The binder covers a surface built mostly from loops, with a few strands and a little helix, where aromatic rings lie among aspartates and exposed backbone groups. This surface belongs to a DUF2716 domain-containing protein from Micromonosporaceae, and the binder is a 68-residue miniprotein.

Target sequence: MTTGYSELRADHDAIWGRFYADFGFRPHTKRFPGITEPAPSVTWSFAALDDDPGYSRLDRFTDILHAALTTLAGDGSVLFLDWQHTGYRVWPGRAGFDFDRPGWLPSPFPDGDYSIYLAEDFRYGTFGHPWEASLCVFGAELLQLIEADLDEVLGPPIRRRAH

Starting binder sequence: MEKFKISQRETYDMNYDKYVEFLKKIGLEALAEELIEKVNQNAGFDRSMLSKRIFFALVRKDGYLKRD

Predicted complex (target, then binder):
């Protein structure tokens, strides 16, 4: 079995507890952004992709984020948090990991639910809000890698938090 | 000839059985069968989480999802 992920299991409650505490996570279908967005962070809307024939721009977004998480994590893992469900460690640099894996659809964009990827130490990550159709990217290292590409793919941001 | 749209807000809080029943009720039997197949292919995951994510991926891919 090629494994690019594993369940958090015993770590689940501690990691979620920290996420609630550090980000003030307040899930709601009509209230945004749903966290205290960290500084630095930039939030984009996926509204520009409502007319994305063949999903080429969404695929490019996915490739951009996968490459950036691979660069920052190296051979290490990041956390995927699935609200009210099992969370996972994922290894973006491993050959067995693939956002397109059939049946594994915790996509890097908020398709039907929150999409939350975090560094193990919480220093960088993404928070996708499914009802705002937005993605908050935080952490200076992650922003430095992808901000220009996301501006091109998603258009101008809807929010910024400076240092 | 507009495609009907499935509300993201109205379908968010369903379980596996409800997602299958919903797809069948609105005439999308092929998607219901695909959801069942994909869930069965991935029996190691939380079934409720998996069915929700597969549901939204399928309906988005085929152009049925209304982001509301």
């Amino acid at each position: 079995m090629t494994t690019g992920y594993s369940e958090l299991r015993a770590d689940h409650d501690a990691i979620w507890g920290r996420f609630y505490a550090d980000f003030g996570f307040r899930p709601h279908t009509k209230r945004f952004p749903g966290i205290t967005e960290p500084a630095p962070s930039v939030t984009w809307s996926f509204a520009a992709l409502d007319d994305d024939p063949g999903y080429s721009r969404l695929d490019r977004f996915t490739d951009i984020l996968h490459a950036a998480l691979t660069t920052l994590a190296g051979d290490g893992s990041v956390l995927f948090l699935d609200w009210q469900h099992t969370g996972y460690r994922v290894w973006p640099g491993r050959a067995g990991f693939d956002f397109d894996r059939p049946g594994w659809l915790p996509s890097p964009f908020p398709d039907g639910d929150y999409s939350i990827y975090l560094a193990e130490d919480f220093r960088y990550g993404t928070f996708g809000h499914p009802w705002e159709a937005s993605l908050c990217v935080f952490g200076a290292e992650l922003l430095q890698l992808i901000e220009a590409d996301l501006d091109e793919v998603l258009g101008p941001p809807i929010r910024r938090r400076a240092h | 000839m507009e495609k009907f749209k499935i509300s993201q807000r109205e379908t968010y809080d369903m379980n596996y059985d409800k997602y299958v029943e919903f797809l069948k009720k609105i005439g999308l039997e092929a998607l219901a069968e695909e959801l069942i197949e994909k869930v069965n292919q991935n029996a190691g995951f939380d079934r409720s989480m998996l069915s929700k994510r597969i549901f939204f991926a399928l309906v988005r891919k085929d152009g049925y999802l209304k982001r509301d």

Every structure and every change in binding described here is predicted, and none is measured. Each candidate makes substitutions in the current lead, the best design so far, and is compared with it. The first lead is the starting design, which has no reliably modelled position on the target.

With R53V + R60Y, the first candidate is expected to be a weaker binder than the start. Two arginines in the binder's third helix give way to uncharged side chains. Neither design can be placed with confidence, so no contact explains the difference, and both arginines stay.

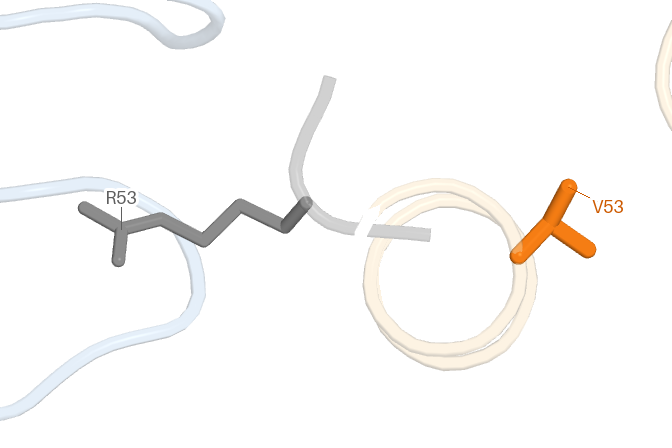
R53V, with the old binder laid onto the new pose, shows the old side chain in gray and the new in orange, while target residues, otherwise blue, are too distant to be drawn. Only one of the repeated predictions is pictured each time, with dashes for its possible hydrogen bonds; some don't hold up in repeat predictions, and the text doesn't count them.

F4I + R9S is expected to give a much stronger binder, and it becomes the current lead. The binder now takes a defined position, although neither new loop residue holds a steady contact with the target. Removing a bulky side chain may relieve an obstruction, but the effects of the two substitutions cannot be separated.

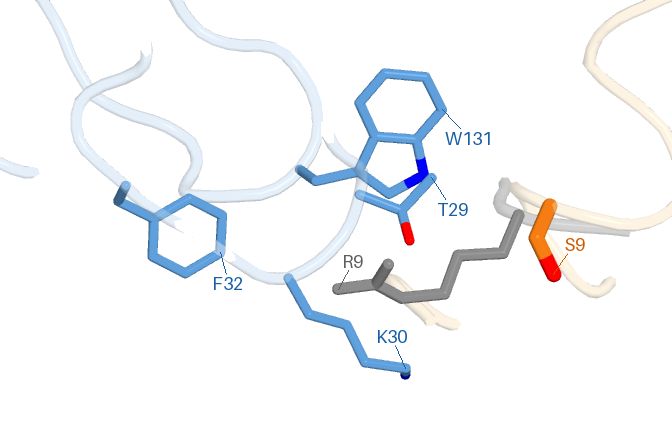
R9S is shown with target residues T29, K30, F32 and W131.

The candidate carrying A30E + R53K is expected to be a much weaker binder and is set aside. In the lead, binder R53 forms a salt bridge with target D82 and hydrogen bonds to the target backbone at D111, D113 and Y114. The lysine here only grazes that area. Binder N42 also trades its hydrogen bond to target G103 for packing against W104, and binder L50 leaves target L105. The lost polar network is a plausible cause, though A30E, which makes no steady contact from the second helix, may contribute.

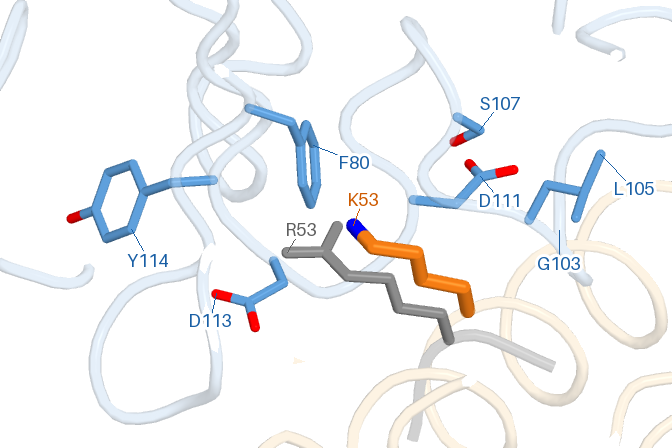
R53K appears among target residues including F80, D111, D113 and Y114.

A weaker binder is also expected from R53K + D62K, so the lead stands. This time binder K53 keeps the salt bridge to target D82 and lies against L105, but lacks the arginine's hydrogen bonds to the backbone. Binder position 62, in the same helix, has no steady partner in either form. Binder F45 gains contact with target P106, and binder D46 with target Y88, apparently too little to offset the losses.

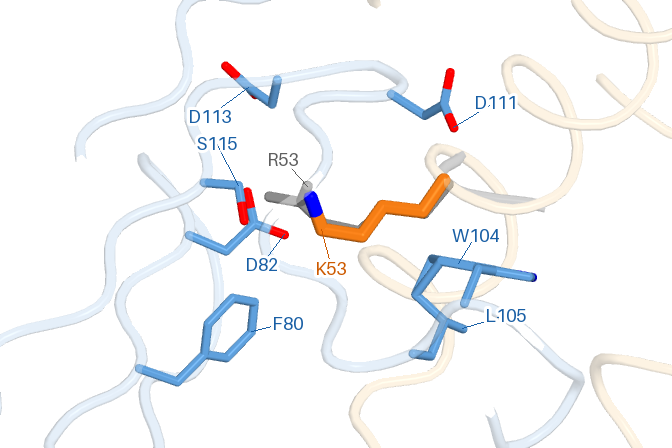
R53K is drawn with its target neighbours, including D82, L105, D111 and D113.

L50F + R53Y + F56Q is expected to be a far weaker binder and is dropped. In the lead's third helix, L50 rests on target L105, while binder F56 covers target D111 and G112. The candidate has no dependable placement, perhaps because tyrosine cannot replace the charged network of binder R53 while the packing on either side is also disturbed.

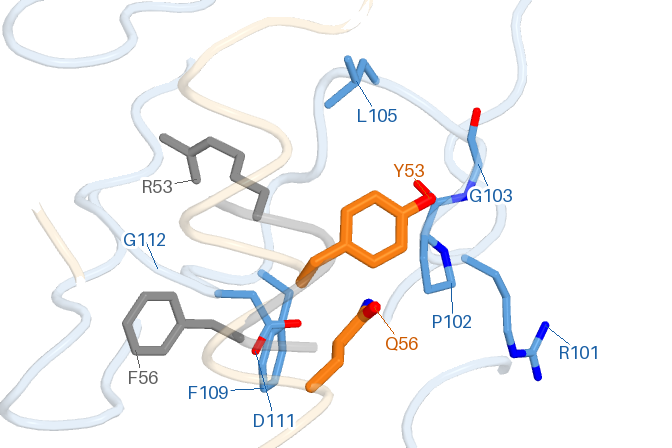
R53Y and F56Q, laid onto the earlier design's pose, are shown near target L105, F109, D111 and G112.

S48E + R53K is expected to make a stronger binder, and both third-helix substitutions are carried forward. Binder K53 now combines the salt bridge to target D82 with hydrogen bonds to target S115 and the D111 backbone. Binder N42 loses target G103, but binder S9, F45 and D46 gain contacts with target W131, P106 and T86, respectively. Lysine thus seems useful when its ammonium group finds several partners to repay the cost of leaving water. At binder position 48, serine and glutamate both merely brush target H85, so the role of S48E is unexplained.

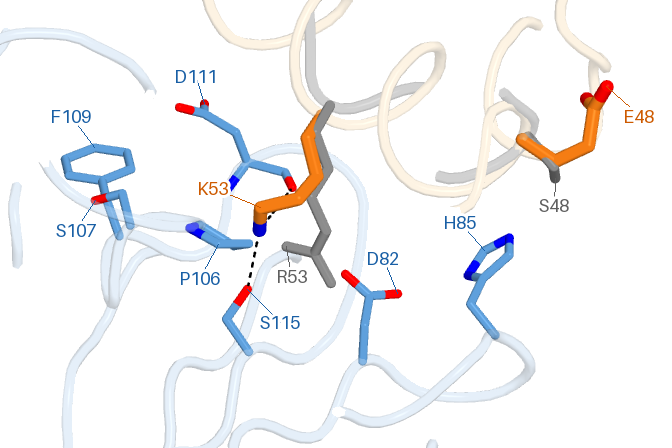
R53K and S48E are shown with target D82, H85, D111 and S115.

With S9R + A30E, a much weaker binder is expected, and the lead is unchanged. Binder S9 lies against target W131, whereas binder A30 has no steady partner. The candidate cannot be positioned reliably, as was true of the earlier designs with R9, which suggests that a long, charged side chain fits poorly beside the tryptophan.

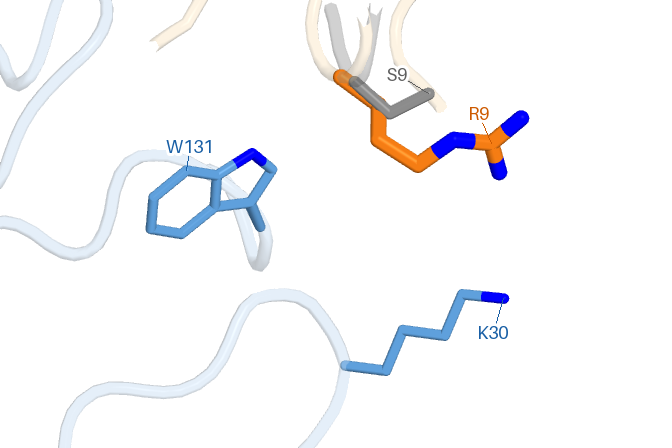
S9R is drawn beside target K30 and W131.

A30E + M49L + D62K is expected to be a stronger binder and becomes the current lead. In the third helix, binder L49 keeps the methionine's packing against target F80, D82 and H85, though not Y88, and binder K53 adds a hydrogen bond to the backbone of target F109. The less flexible leucine may fill this site at a lower cost in freedom of motion. Binder E30 and K62 make no steady contact, where D62 had skimmed target Y55, but either could act indirectly. The tolerance of A30E here points to its companion substitutions as the likelier causes of the earlier losses.

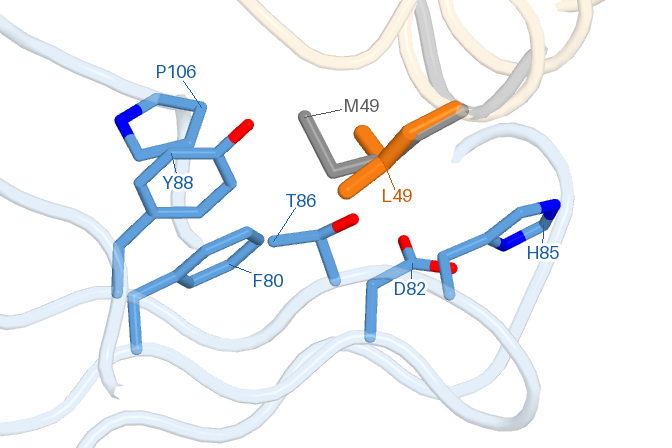
M49L appears among target F80, D82, H85 and Y88.

Q8V + L50V + A57Y yields what is expected to be a much weaker binder, and it is not kept. Binder Q8, in a loop, hydrogen bonds to the backbone of target P130 and rests on W131; valine loses the bond and scarcely reaches the ring. Binder position 50 moves from target F97 to L105, and the tyrosine at 57 meets target Y55, where alanine fitted against F99 and D111. Binder K52 also loses its packing on target D113. The new contacts seem poor replacements for a close fit.

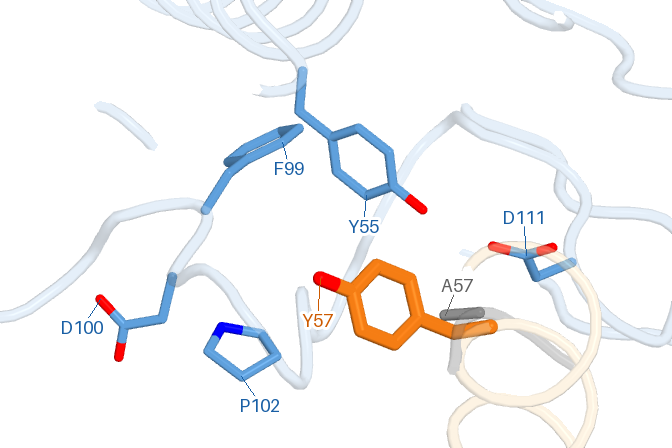
A57Y is shown with target Y55, F99, D100 and D111.

For N42R + K61I + R67A, the expectation is a far weaker binder. In the lead, loop residue N42 lies on target F97, binder K61 pairs with target D100 and contacts Y55 from the third helix, and binder R67 reaches target P130 and A133 from the tail. No reliable complex emerges for the candidate. Losing a salt bridge and a hydrogen bond together could account for this, as could crowding at target F97.

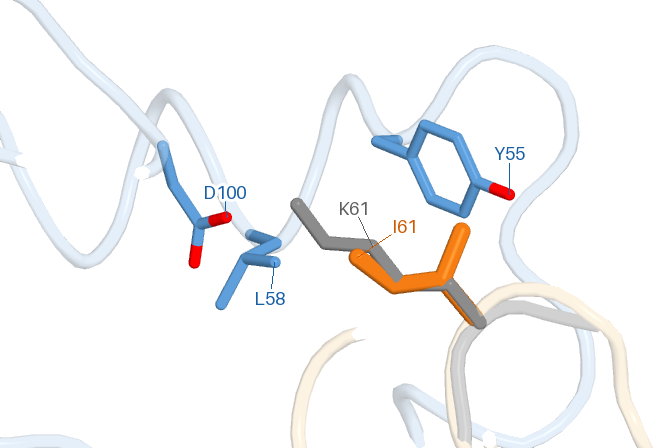
K61I, laid onto the earlier design's pose, is drawn with target Y55, L58 and D100.

D46G + I54V + F56Y is likewise expected to be a much weaker binder, with no settled position. Binder D46, in the loop before the third helix, hydrogen bonds to both the side chain and the backbone of target T86. Glycine cannot supply those side-chain bonds and may loosen the loop. Valine also shortens the binder's reach toward target F99, and tyrosine adds a hydroxyl near target D111 and G112, so the cause may be shared.

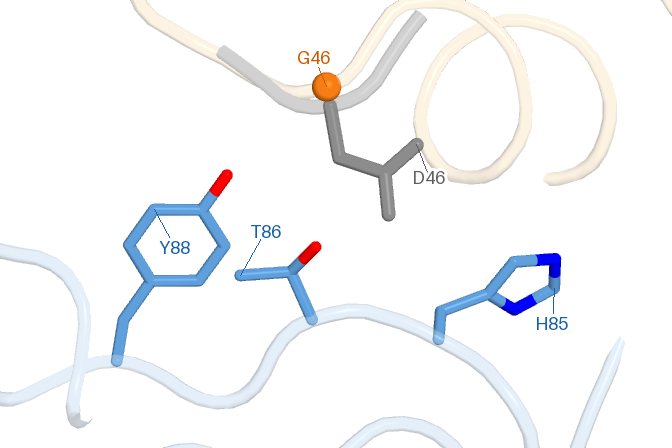
D46G, superimposed on the earlier design's pose, is shown with target H85, T86 and Y88.

The candidate with N42Y + L49V + I54R is expected to be a far weaker binder than the lead. The original residues all touch target rings: N42 meets F97, L49 meets F80 and H85, and I54 meets F99. The new arrangement is uncertain, but valine may underfill the leucine's site, tyrosine may be too bulky, and arginine brings charge to a nonpolar contact.

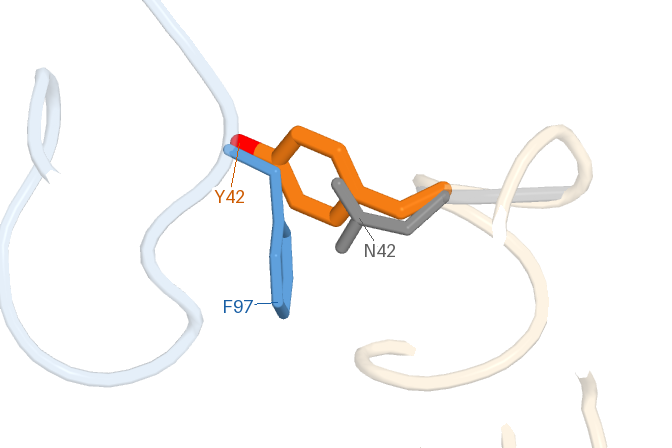
N42Y, laid onto the earlier design's pose, appears beside target F97.

From L50Y + K53V + I54M, a much weaker binder is again expected, and it cannot be placed with confidence. In the lead, K53 lies against target F99, P106 and D111 while hydrogen bonding to S115 and the backbone of F109 and D111. Valine has neither the reach nor the donor group for this. The accompanying substitutions may also upset packing on target F97 and F99.

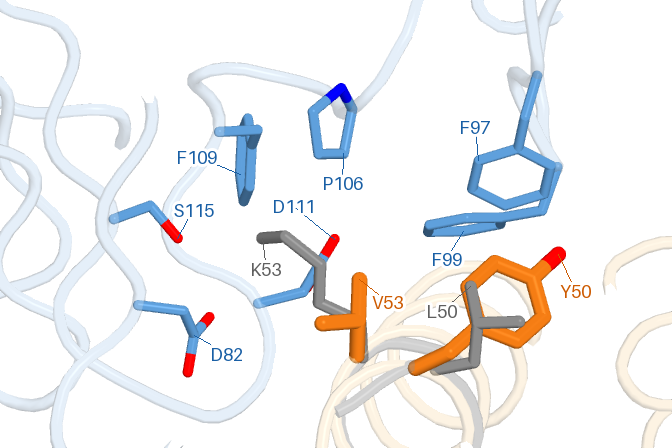
K53V and L50Y, laid onto the earlier design's pose, are shown among target F97, F99, P106, D111 and S115.

F45D + K53R is expected to produce a much weaker binder. The ring of binder loop residue F45 contacts target Y5, Y88 and P106, whereas aspartate keeps only Y5, adding a hydrogen bond there. Binder R53 returns to target D82 and the backbone of D111, D113 and Y114. The binder shifts, and its D46 loses hold of target T86. Lost nonpolar packing and a displaced loop probably outweigh the new polar contacts.

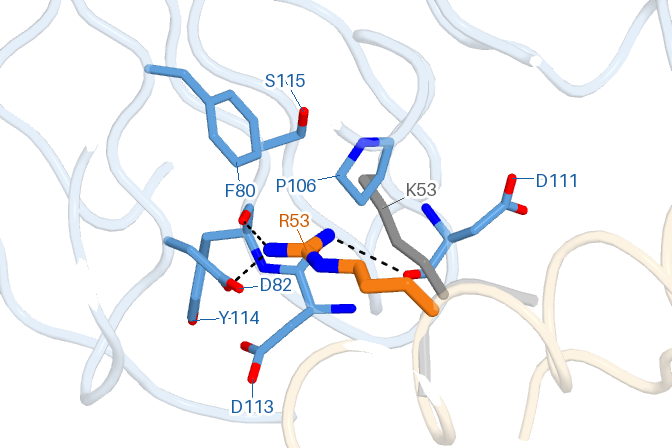
K53R is drawn with target D82, D111, D113, Y114 and S115.

K53R + R60L is also expected to be a far weaker binder. Binder R53 pairs with target D82 and bonds to the backbone of D113 and Y114, replacing the lysine's hydrogen bonds. Binder L60 still rests on target F109 but cannot form the arginine's salt bridge to D111. Binder K52 and A57 lose packing on target G112 and D111, respectively, which suggests a looser grip along this acidic loop.

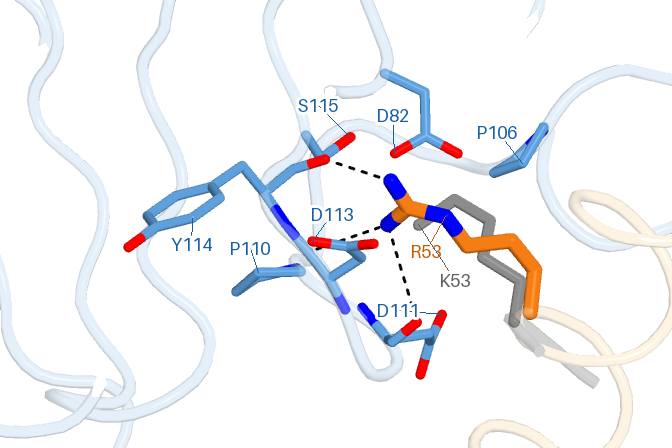
K53R is shown with target D82, P106, D111, D113 and Y114.

With K38R + L49I + K52I, the design is expected to be a much weaker binder, and its position is unresolved. In the lead, K38 bonds from the second helix to the backbone of target F99, and binder K52 forms a salt bridge with target D113. Isoleucine at 52 removes that charge, while at 49 its branching close to the backbone may fit poorly against target F80 and H85. The share of K38R is unknown.

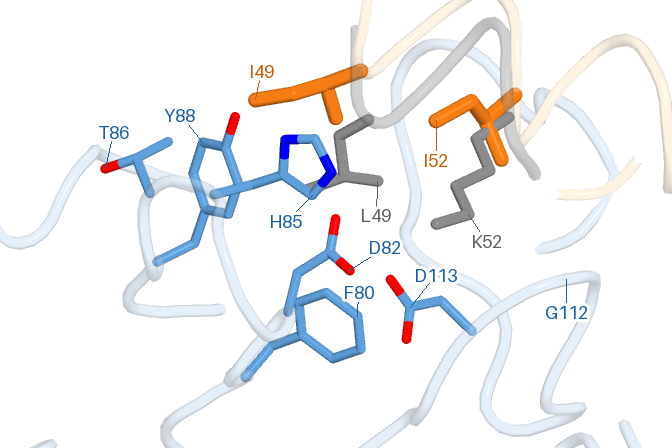
L49I and K52I, laid onto the earlier design's pose, appear with target F80, D82, H85, G112 and D113.

Q8Y + R67Y is expected to give a far weaker binder, leaving the lead in place. Both original loop residues hydrogen bond to the backbone of target P130, and they lie against target W131 and A133, respectively. The candidate has no trustworthy placement, possibly because rigid rings cannot reproduce the bonds of these flexible side chains.

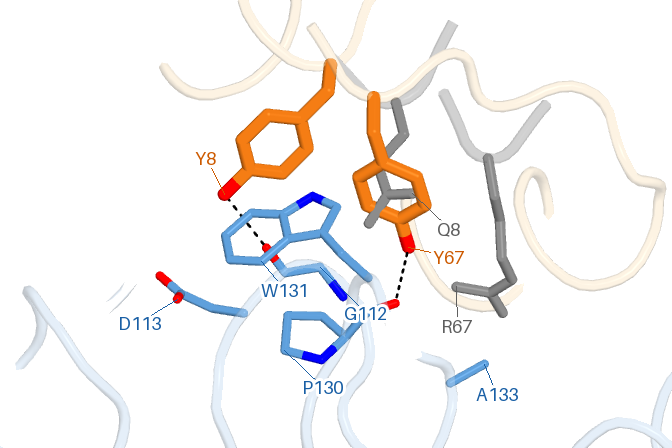
Q8Y and R67Y are shown with target residues including P130, W131 and A133.

The best design of the series carries F4I + R9S + A30E + S48E + M49L + R53K + D62K. It has a confidently modelled interface and is expected to be a much stronger binder than the start.

Final binder sequence: MEKIKISQSETYDMNYDKYVEFLKKIGLEELAEELIEKVNQNAGFDRELLSKKIFFALVRKKGYLKRD

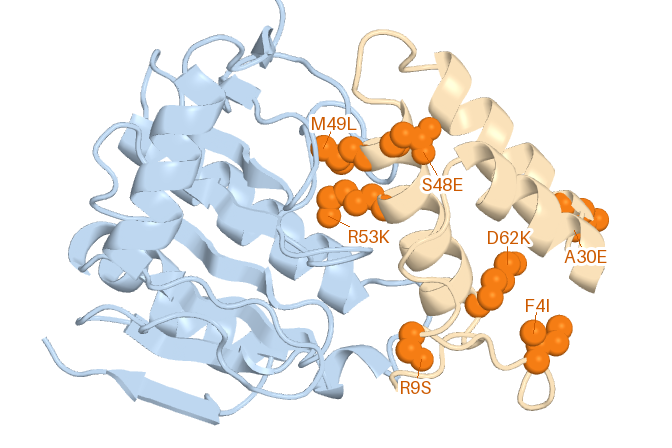
The whole final complex is shown with the target in pale blue, the binder in pale orange and the side chains that differ from the start as orange spheres.

The predictions favor a binder whose third helix offers positive charges to the target's acidic loops: K52 to target D113, R60 to D111 and K61 to D100. At binder position 53 they favor lysine in the company of E48, where it bonds to target S115 and the nearby backbone. Between these charges, binder L49, L50, I54, F56 and A57 supply closely sized nonpolar packing. The preceding loop contributes an aromatic ring at 45 and an aspartate at 46 that holds target T86. Near target P130 and W131, the preferred binder has a small residue at 9 and flexible hydrogen-bond donors at 8 and 67.

Because the substitutions come in groups, each preference is an inference. Taken together, the predictions argue against arginine at binder position 9, uncharged residues at 53, removing the salt bridges, stripping the side-chain contacts at 45 and 46, and putting large rings where smaller or more flexible side chains already fit.